# Tuning a minibinder against a lipocalin-like protein

The surface this binder covers is a patch of strands and loops, mixing hydrophobic and polar side chains, on a lipocalin-like domain-containing protein from Burkholderiales. The binder is a helical miniprotein of 64 residues. All structures and binding effects here are computed, so experiments might tell a different story.

Target: MRQLFLYTALICGFAQAQAAAPSAAATLPAAHPLIGSWSWTLPGKQCAETWKFRANGTRTSRSGEEITQSRYELSPVPSLLGYYRLVETVSESNGKRDCSGDLHEVSDEAVTHYIQLSPKRDQLIVCKEESLKACFGPLKRKPE

Starting binder: MEKERIKELLNRLFDRYGQGQFKAILENDDVEETIAWLANRLRGVVPPDDPDFVEALELVRAAQ

The predicted pose of the binder on its target:
Amino acid sequence: MRQLFLYTALICGFAQAQAAAPSAAATLPAAHPLIGSWSWTLPGKQCAETWKFRANGTRTSRSGEEITQSRYELSPVPSLLGYYRLVETVSESNGKRDCSGDLHEVSDEAVTHYIQLSPKRDQLIVCKEESLKACFGPLKRKPE
Amino acid sequence: MEKERIKELLNRLFDRYGQGQFKAILENDDVEETIAWLANRLRGVVPPDDPDFVEALELVRAAQ
């Protein structure tokens, strides 16, 4: 079957999760409020950023011409300060710049961000620390 | 009219203290729970004696 459909190209994330061990999949609740698709359009630029968090522990980011895949871990509940902790490692990159002109290349180094989710769970803000000093967003939840 | 006054005060505070991301959230969602959440996010950023903040927090409290 060369049903190619990207099955194999996508590495069909759950083939790995089902075959290997329930490591990442077992630690990521399927109903986690950050699972799903999110978008942000930079004002004054015709450039959009879209994220998709999958329950199998992978995240896709599209930002301008940039497309990346990451493996991620996400805290199951927010901290006392109201932040979800996101730790991720870029596993694939097409080498293009994002909407802000930044490059996110494949790396073995994990990057940590902290996410606040609005009470309706339809907007999020991403911060470098559990503080408001270096944050961006909001990203809005995309309808399916 | 309380909602509109709270939104006016919050927008002043967002501009004054560089919180454009919260201003954008408020533009997209102004239900009372979100407004209260936004006001409380400012506690670590806005001086507690800022008159606009004092008024905003009082109005939020009275609306709950």

Each variant mutates the working design, meaning the best binder so far, and is compared with it.

1. Q: Would Q21R/R41K be a predicted step backward? A: Yes, a large one. Binder Q21 rests on target I125, while R41 grazes target L81, Q116 and L132. The variant has no reliable binding pose; perhaps a charge sits poorly beside hydrophobic I125.

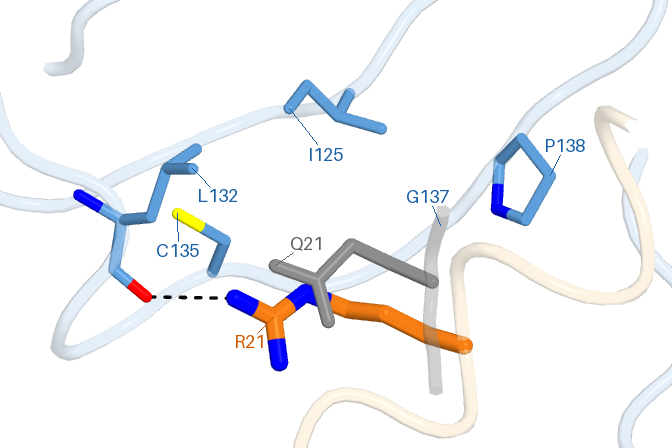
Q21R near target I125, L132 and C135, with the old side chain gray, the new one orange and target residues blue. Only one of the repeated predictions is pictured each time, with dashes for its possible hydrogen bonds; a bond that most other predictions lack is treated as absent in the text.

2. Q: After Q21F/N28V, is the binder predicted to attach better? A: No, far less well. Valine cannot reproduce N28's side-chain hydrogen bonding to target Q123, and phenylalanine adds bulk near target I125. Without a dependable pose, either could be responsible.

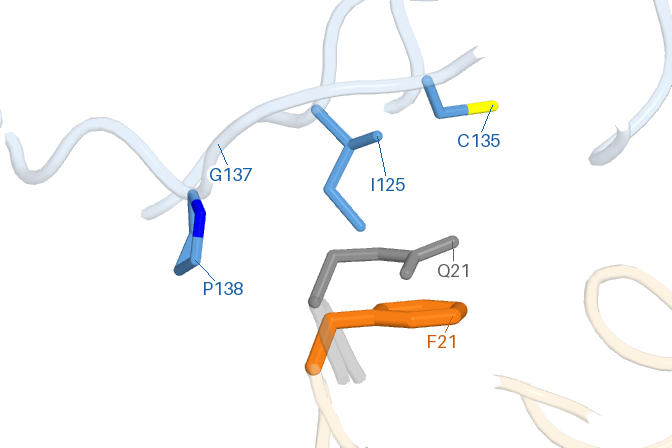
Q21F overlaid on the earlier pose, near target I125, C135 and P138.

3. Q: Would ordering V31I be expected to give me a better binder? A: No, a much worse one. Loop residue V31 lies against target K120. One extra carbon leaves the binder's placement uncertain, which that contact alone does not explain.

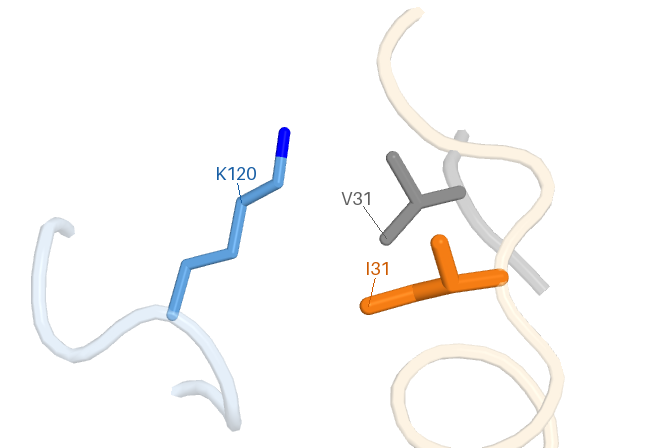
V31I beside target K120.

4. Q: Can F22G/I25F out-bind the working design in the model? A: No, it falls far short. Binder F22 and I25 both meet target I125. Glycine removes a side chain and may loosen helix 2, while phenylalanine may crowd the surface. No convincing complex emerges.

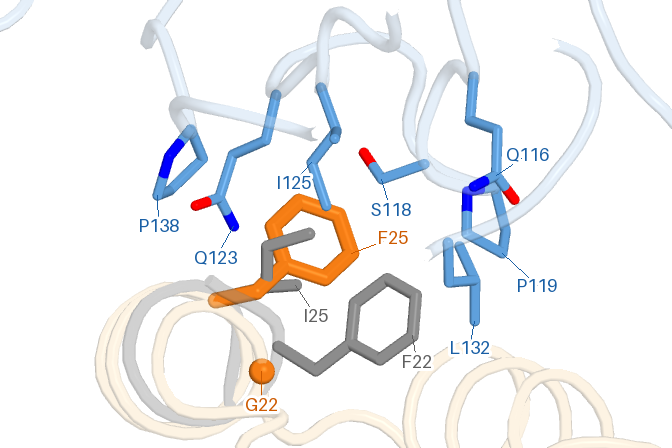
F22G/I25F overlaid on the earlier pose, near target Q123, I125, L132 and P138.

5. Q: Does E33I weaken predicted binding? A: Yes, severely. E33, on helix 3, leans on target P119, and the variant cannot be placed reliably. A branched hydrophobic residue may suit this spot less than a long polar one.

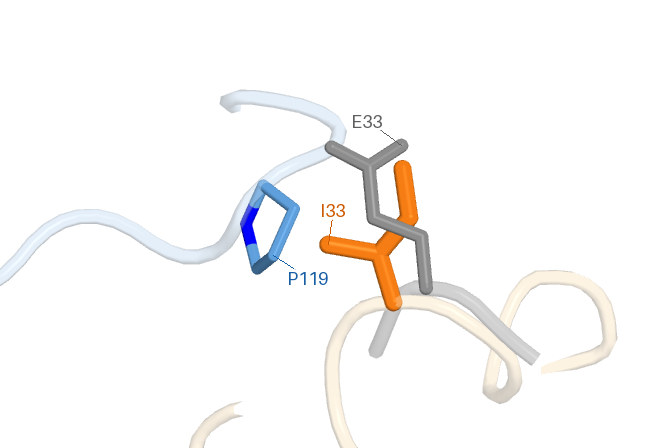
E33I overlaid on the earlier pose, beside target P119.

6. Q: How does Q19P/I25F compare with the working design in predicted affinity? A: It falls far short. Binder Q19 skims target L132, and I25 nestles among target Q123, I125 and P138. The pose is again uncertain, casting suspicion on I25F without isolating it.

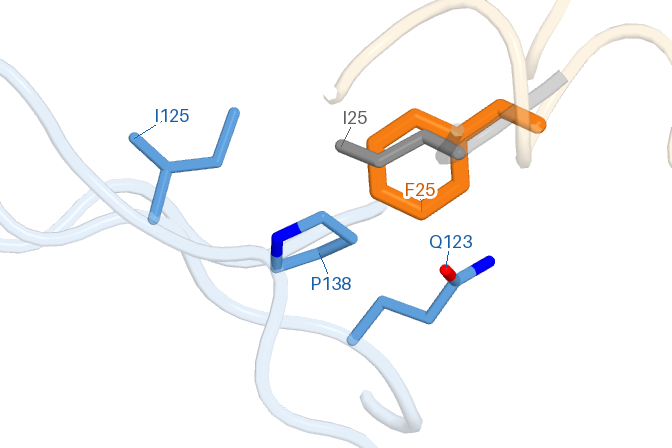
I25F overlaid on the earlier pose, near target Q123, I125 and P138.

7. Q: Would Q19P/F22L set predicted binding back? A: No, it is a large step forward. P19 settles against target L132, while L22 touches target I125 and L132 more lightly than phenylalanine does. Binder Q21 gains contact with target C135 and G137, including a hydrogen bond to the C135 backbone. A stiffer loop or a smaller side chain may let helix 2 seat better. Both mutations enter the working design.

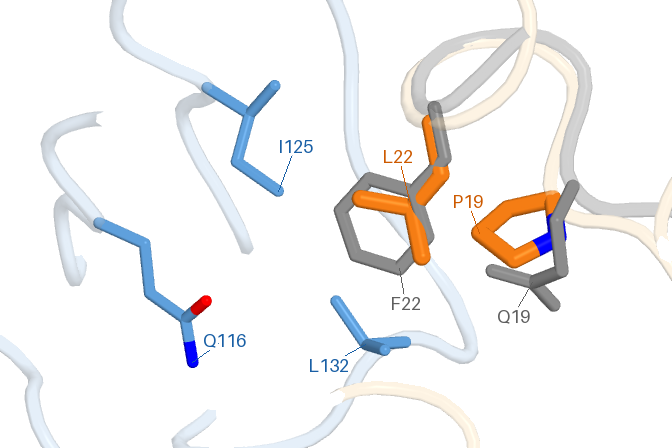
Q19P/F22L near target Q116, I125 and L132.

8. Q: With V31S, does the modelled binder attach better than before? A: Yes, it does. Valine presses on target K120, whereas serine hardly reaches it. A small polar residue may be a better neighbour for that charged lysine, even with less contact. V31S is carried forward.

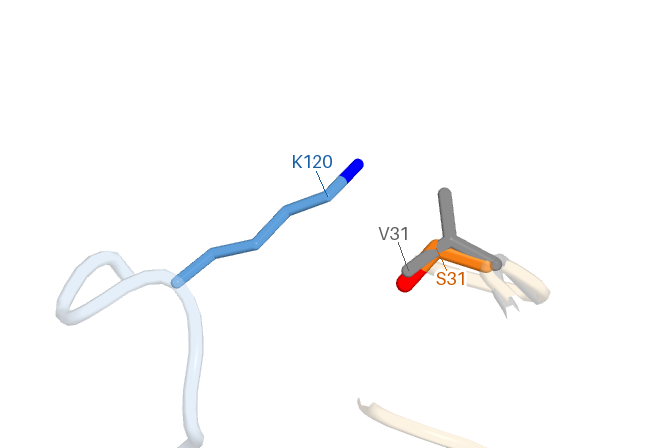
V31S beside target K120.

9. Q: Should I expect a better binder if I order T34M/W37Y? A: No, a far worse one. W37 spans target L117, S118 and P119, while T34 brushes target P119 and K120. No trustworthy pose remains. Tyrosine may cover that stretch poorly, or methionine may crowd it.

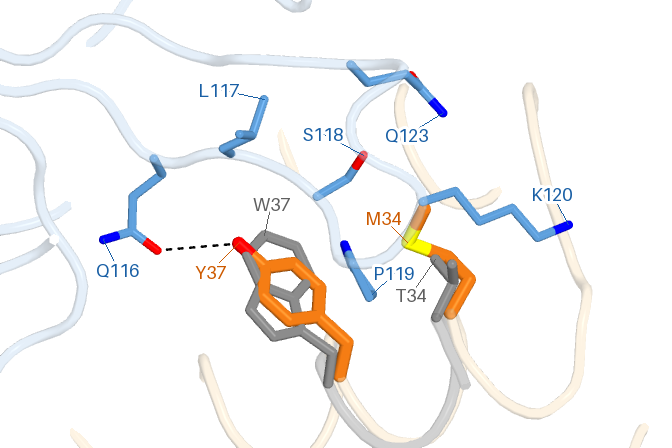
T34M/W37Y near target L117, S118, P119 and K120.

10. Q: Is N28T/R41N predicted to out-bind the working design? A: No, it ties. T28 keeps the hydrogen bond to target Q123. N41 trades a bond to the target's L81 backbone for one to Q116, plus contact with L132. Binder Q21 leaves target I125, and I25 loses its backbone bond to target Q123. Gains and losses may cancel; neither mutation is kept.

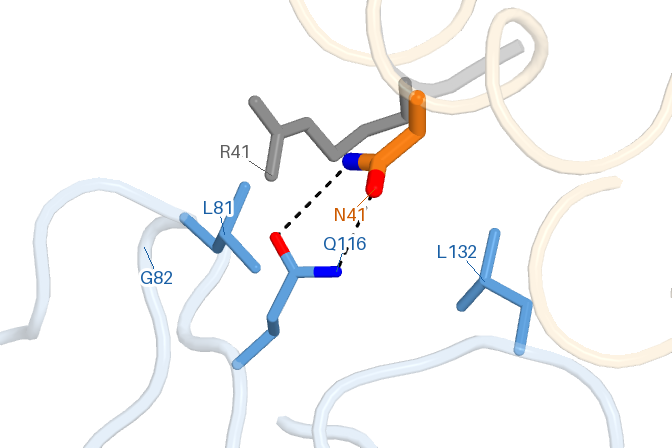
R41N near target L81, Q116 and L132.

11. Q: Does P19Q/G44E weaken computed binding? A: No, it strengthens it. Proline by now only grazes target L132, whereas the restored Q19 hydrogen-bonds to that residue's backbone. G44 has no steady contact, but E44 lies against target Y83 and L132 and hydrogen-bonds to the tyrosine. Glutamate's reach and polar tip plausibly suit this pair, though either mutation could supply the gain. Both are kept.

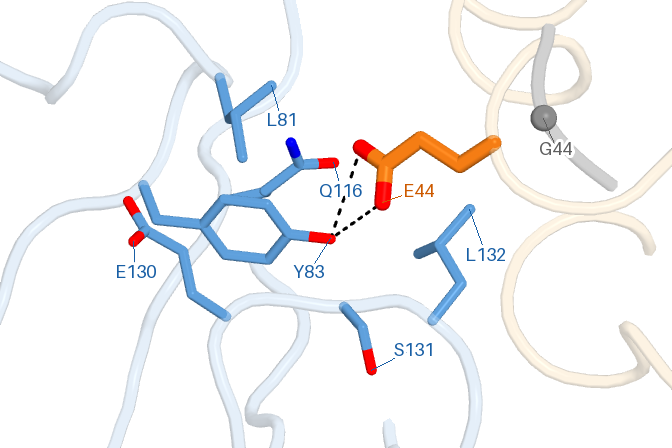
G44E near target Y83, S131 and L132.

12. Q: How does the predicted affinity of D29E compare with the working design's? A: It falls short. The salt bridge to target K120 survives, but binder I25 and N28 both lose their hydrogen bonds to target Q123. The longer side chain may nudge the end of helix 2 out of place.

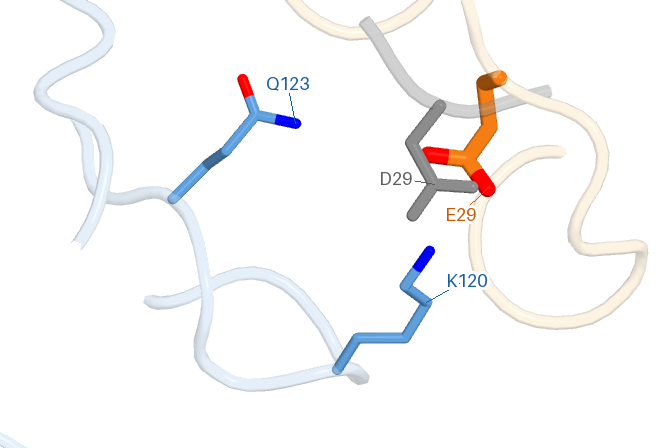
D29E near target K120 and Q123.

13. Q: Would R41V be a step backward in the model? A: No, more like standing still. Arginine's hydrogen bond to the target's L81 backbone gives way to hydrophobic contact with target L132, apparently an even exchange. R41 stays.

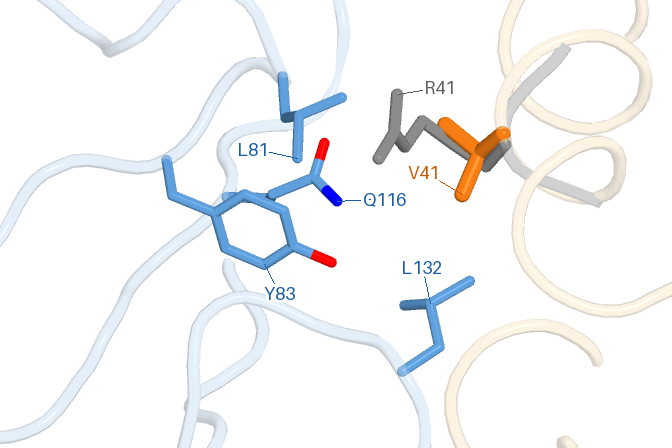
R41V near target L81, Y83 and L132.

14. Q: After Q19Y/I25Y, is the binder expected to attach better? A: No, much less well. Both tyrosines touch the target, but the hydrogen bonds these positions make to target L132 and Q123 disappear. Binder Q21 also loses target I125 and C135, and E44 loses target L132. Together with the I25F variants, this suggests that rings fit poorly at position 25.

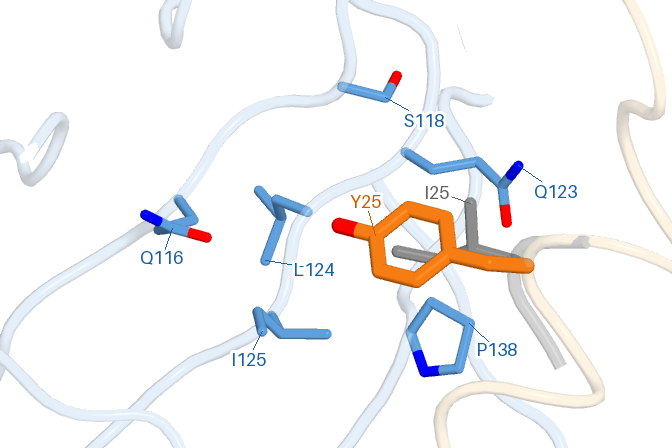
I25Y near target Q123, I125 and P138.

15. Q: Would ordering I25Q/E44T get me a better predicted binder? A: No, a worse one. Q25 preserves isoleucine's contacts, but the shorter T44 loses target Y83 and scarcely reaches L132. Binder R41 also loses its bond to target L81. New contacts with target K120 and K140 seem not to compensate, and polarity at position 25 may add a cost.

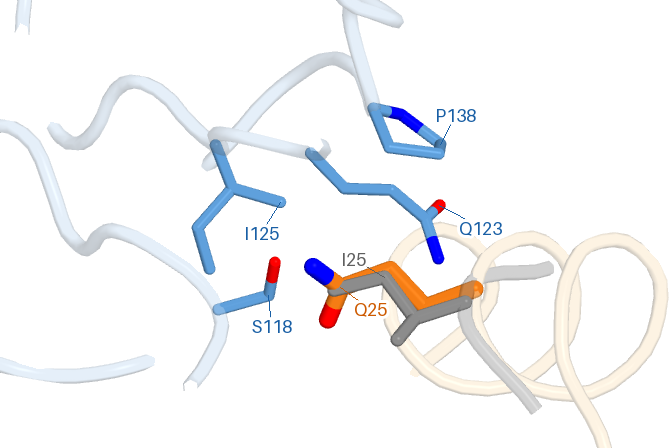
I25Q near target Q123, I125 and P138.

16. Q: Can N28S/W37Q beat the working design's computed binding? A: No, it falls far short. S28 still bonds to target Q123, and Q37 bonds to the target's L117 backbone, but of tryptophan's broad footprint it packs only against P119. Binder I25 loses its bond to target Q123, and V45 leaves target L132. A new hydrogen bond probably cannot replace a large ring here.

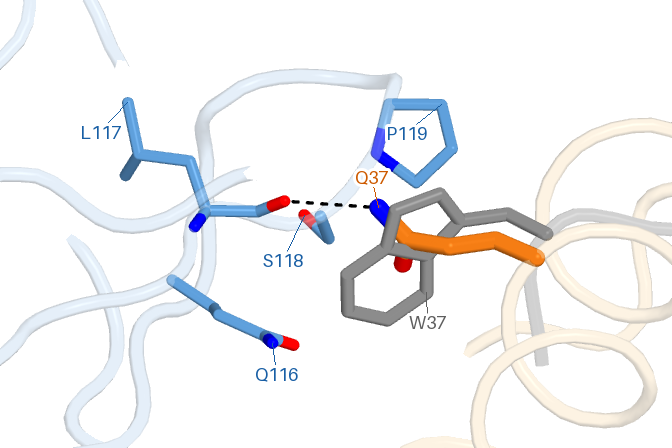
W37Q near target L117, S118 and P119.

17. Q: Does E33R weaken modelled binding? A: No, binding looks unaffected. Arginine rests on target P119 as glutamate does, suggesting that a long, flexible side chain matters more than the sign of its charge. E33 stays.

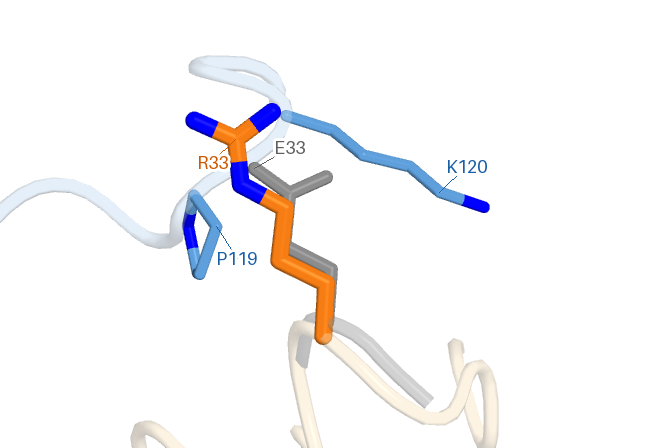
E33R near target P119 and K120.

18. Q: Where does Q21N/I25L stand against the working design in predicted affinity? A: It matches it closely. N21 stays on target I125 and swaps packing against C135 for a bond to its backbone. L25 keeps isoleucine's contacts and adds target S118 and I125, with no evident net benefit. Neither is kept.

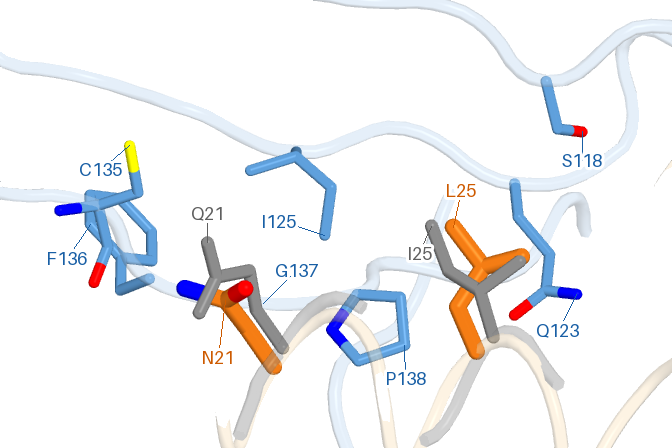
Q21N/I25L near target S118, Q123, I125 and C135.

19. Q: Would I25V be a predicted step backward? A: No, it holds level. Valine retains the backbone bond to target Q123 and the packing against Q123 and P138, and also touches target I125. A smaller aliphatic side chain appears sufficient. The working design is unchanged.

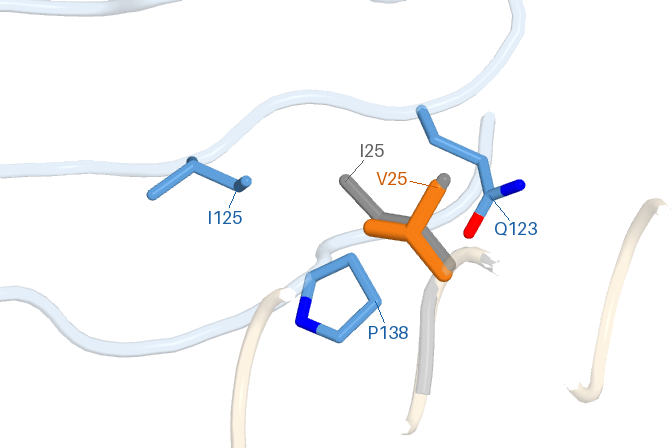
I25V near target Q123, I125 and P138.

The best design overall is variant 11, predicted to bind far better than the start. It carries F22L/V31S/G44E, with position 19 back to glutamine.

Final binder: MEKERIKELLNRLFDRYGQGQLKAILENDDSEETIAWLANRLREVVPPDDPDFVEALELVRAAQ

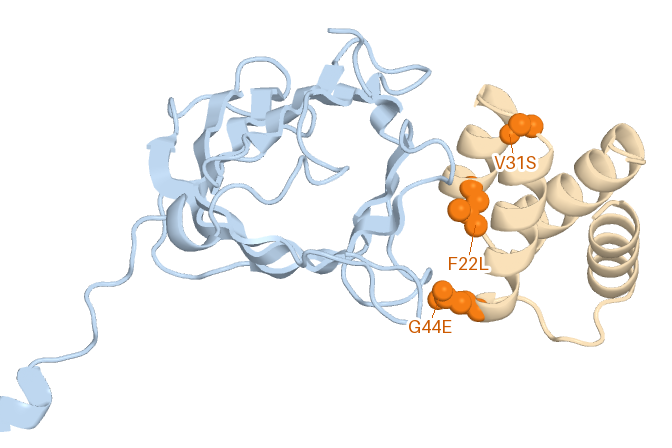
The final complex, with the target pale blue, the binder pale orange and side chains that differ from the start as orange spheres.

What does this target want from a binder? On helix 2, the predictions favor an aliphatic residue at 25 against target Q123 and P138, an amide at 21 beside target I125 and C135, and a hydrogen-bonding side chain at 28 for target Q123. Leucine at 22 and glutamine at 19 belong to the best design, though neither is tested alone. In the loop after helix 2, short polar residues do best: aspartate at 29 pairs with target K120, with serine nearby at 31.

On helix 3, the predictions favor tryptophan at 37 across target L117 to P119, a long polar residue of either charge at 33, and glutamate at 44 reaching target Y83, with V45 against target L132. Position 41 accepts quite different side chains.

The changes to avoid are isoleucine at 31 or 33 and glutamate at 29, each predicted to weaken binding alone. Aromatic rings at 25, smaller replacements for W37, arginine or phenylalanine at 21, glycine at 22 and threonine at 44 also look unfavorable, although that evidence comes from paired mutations.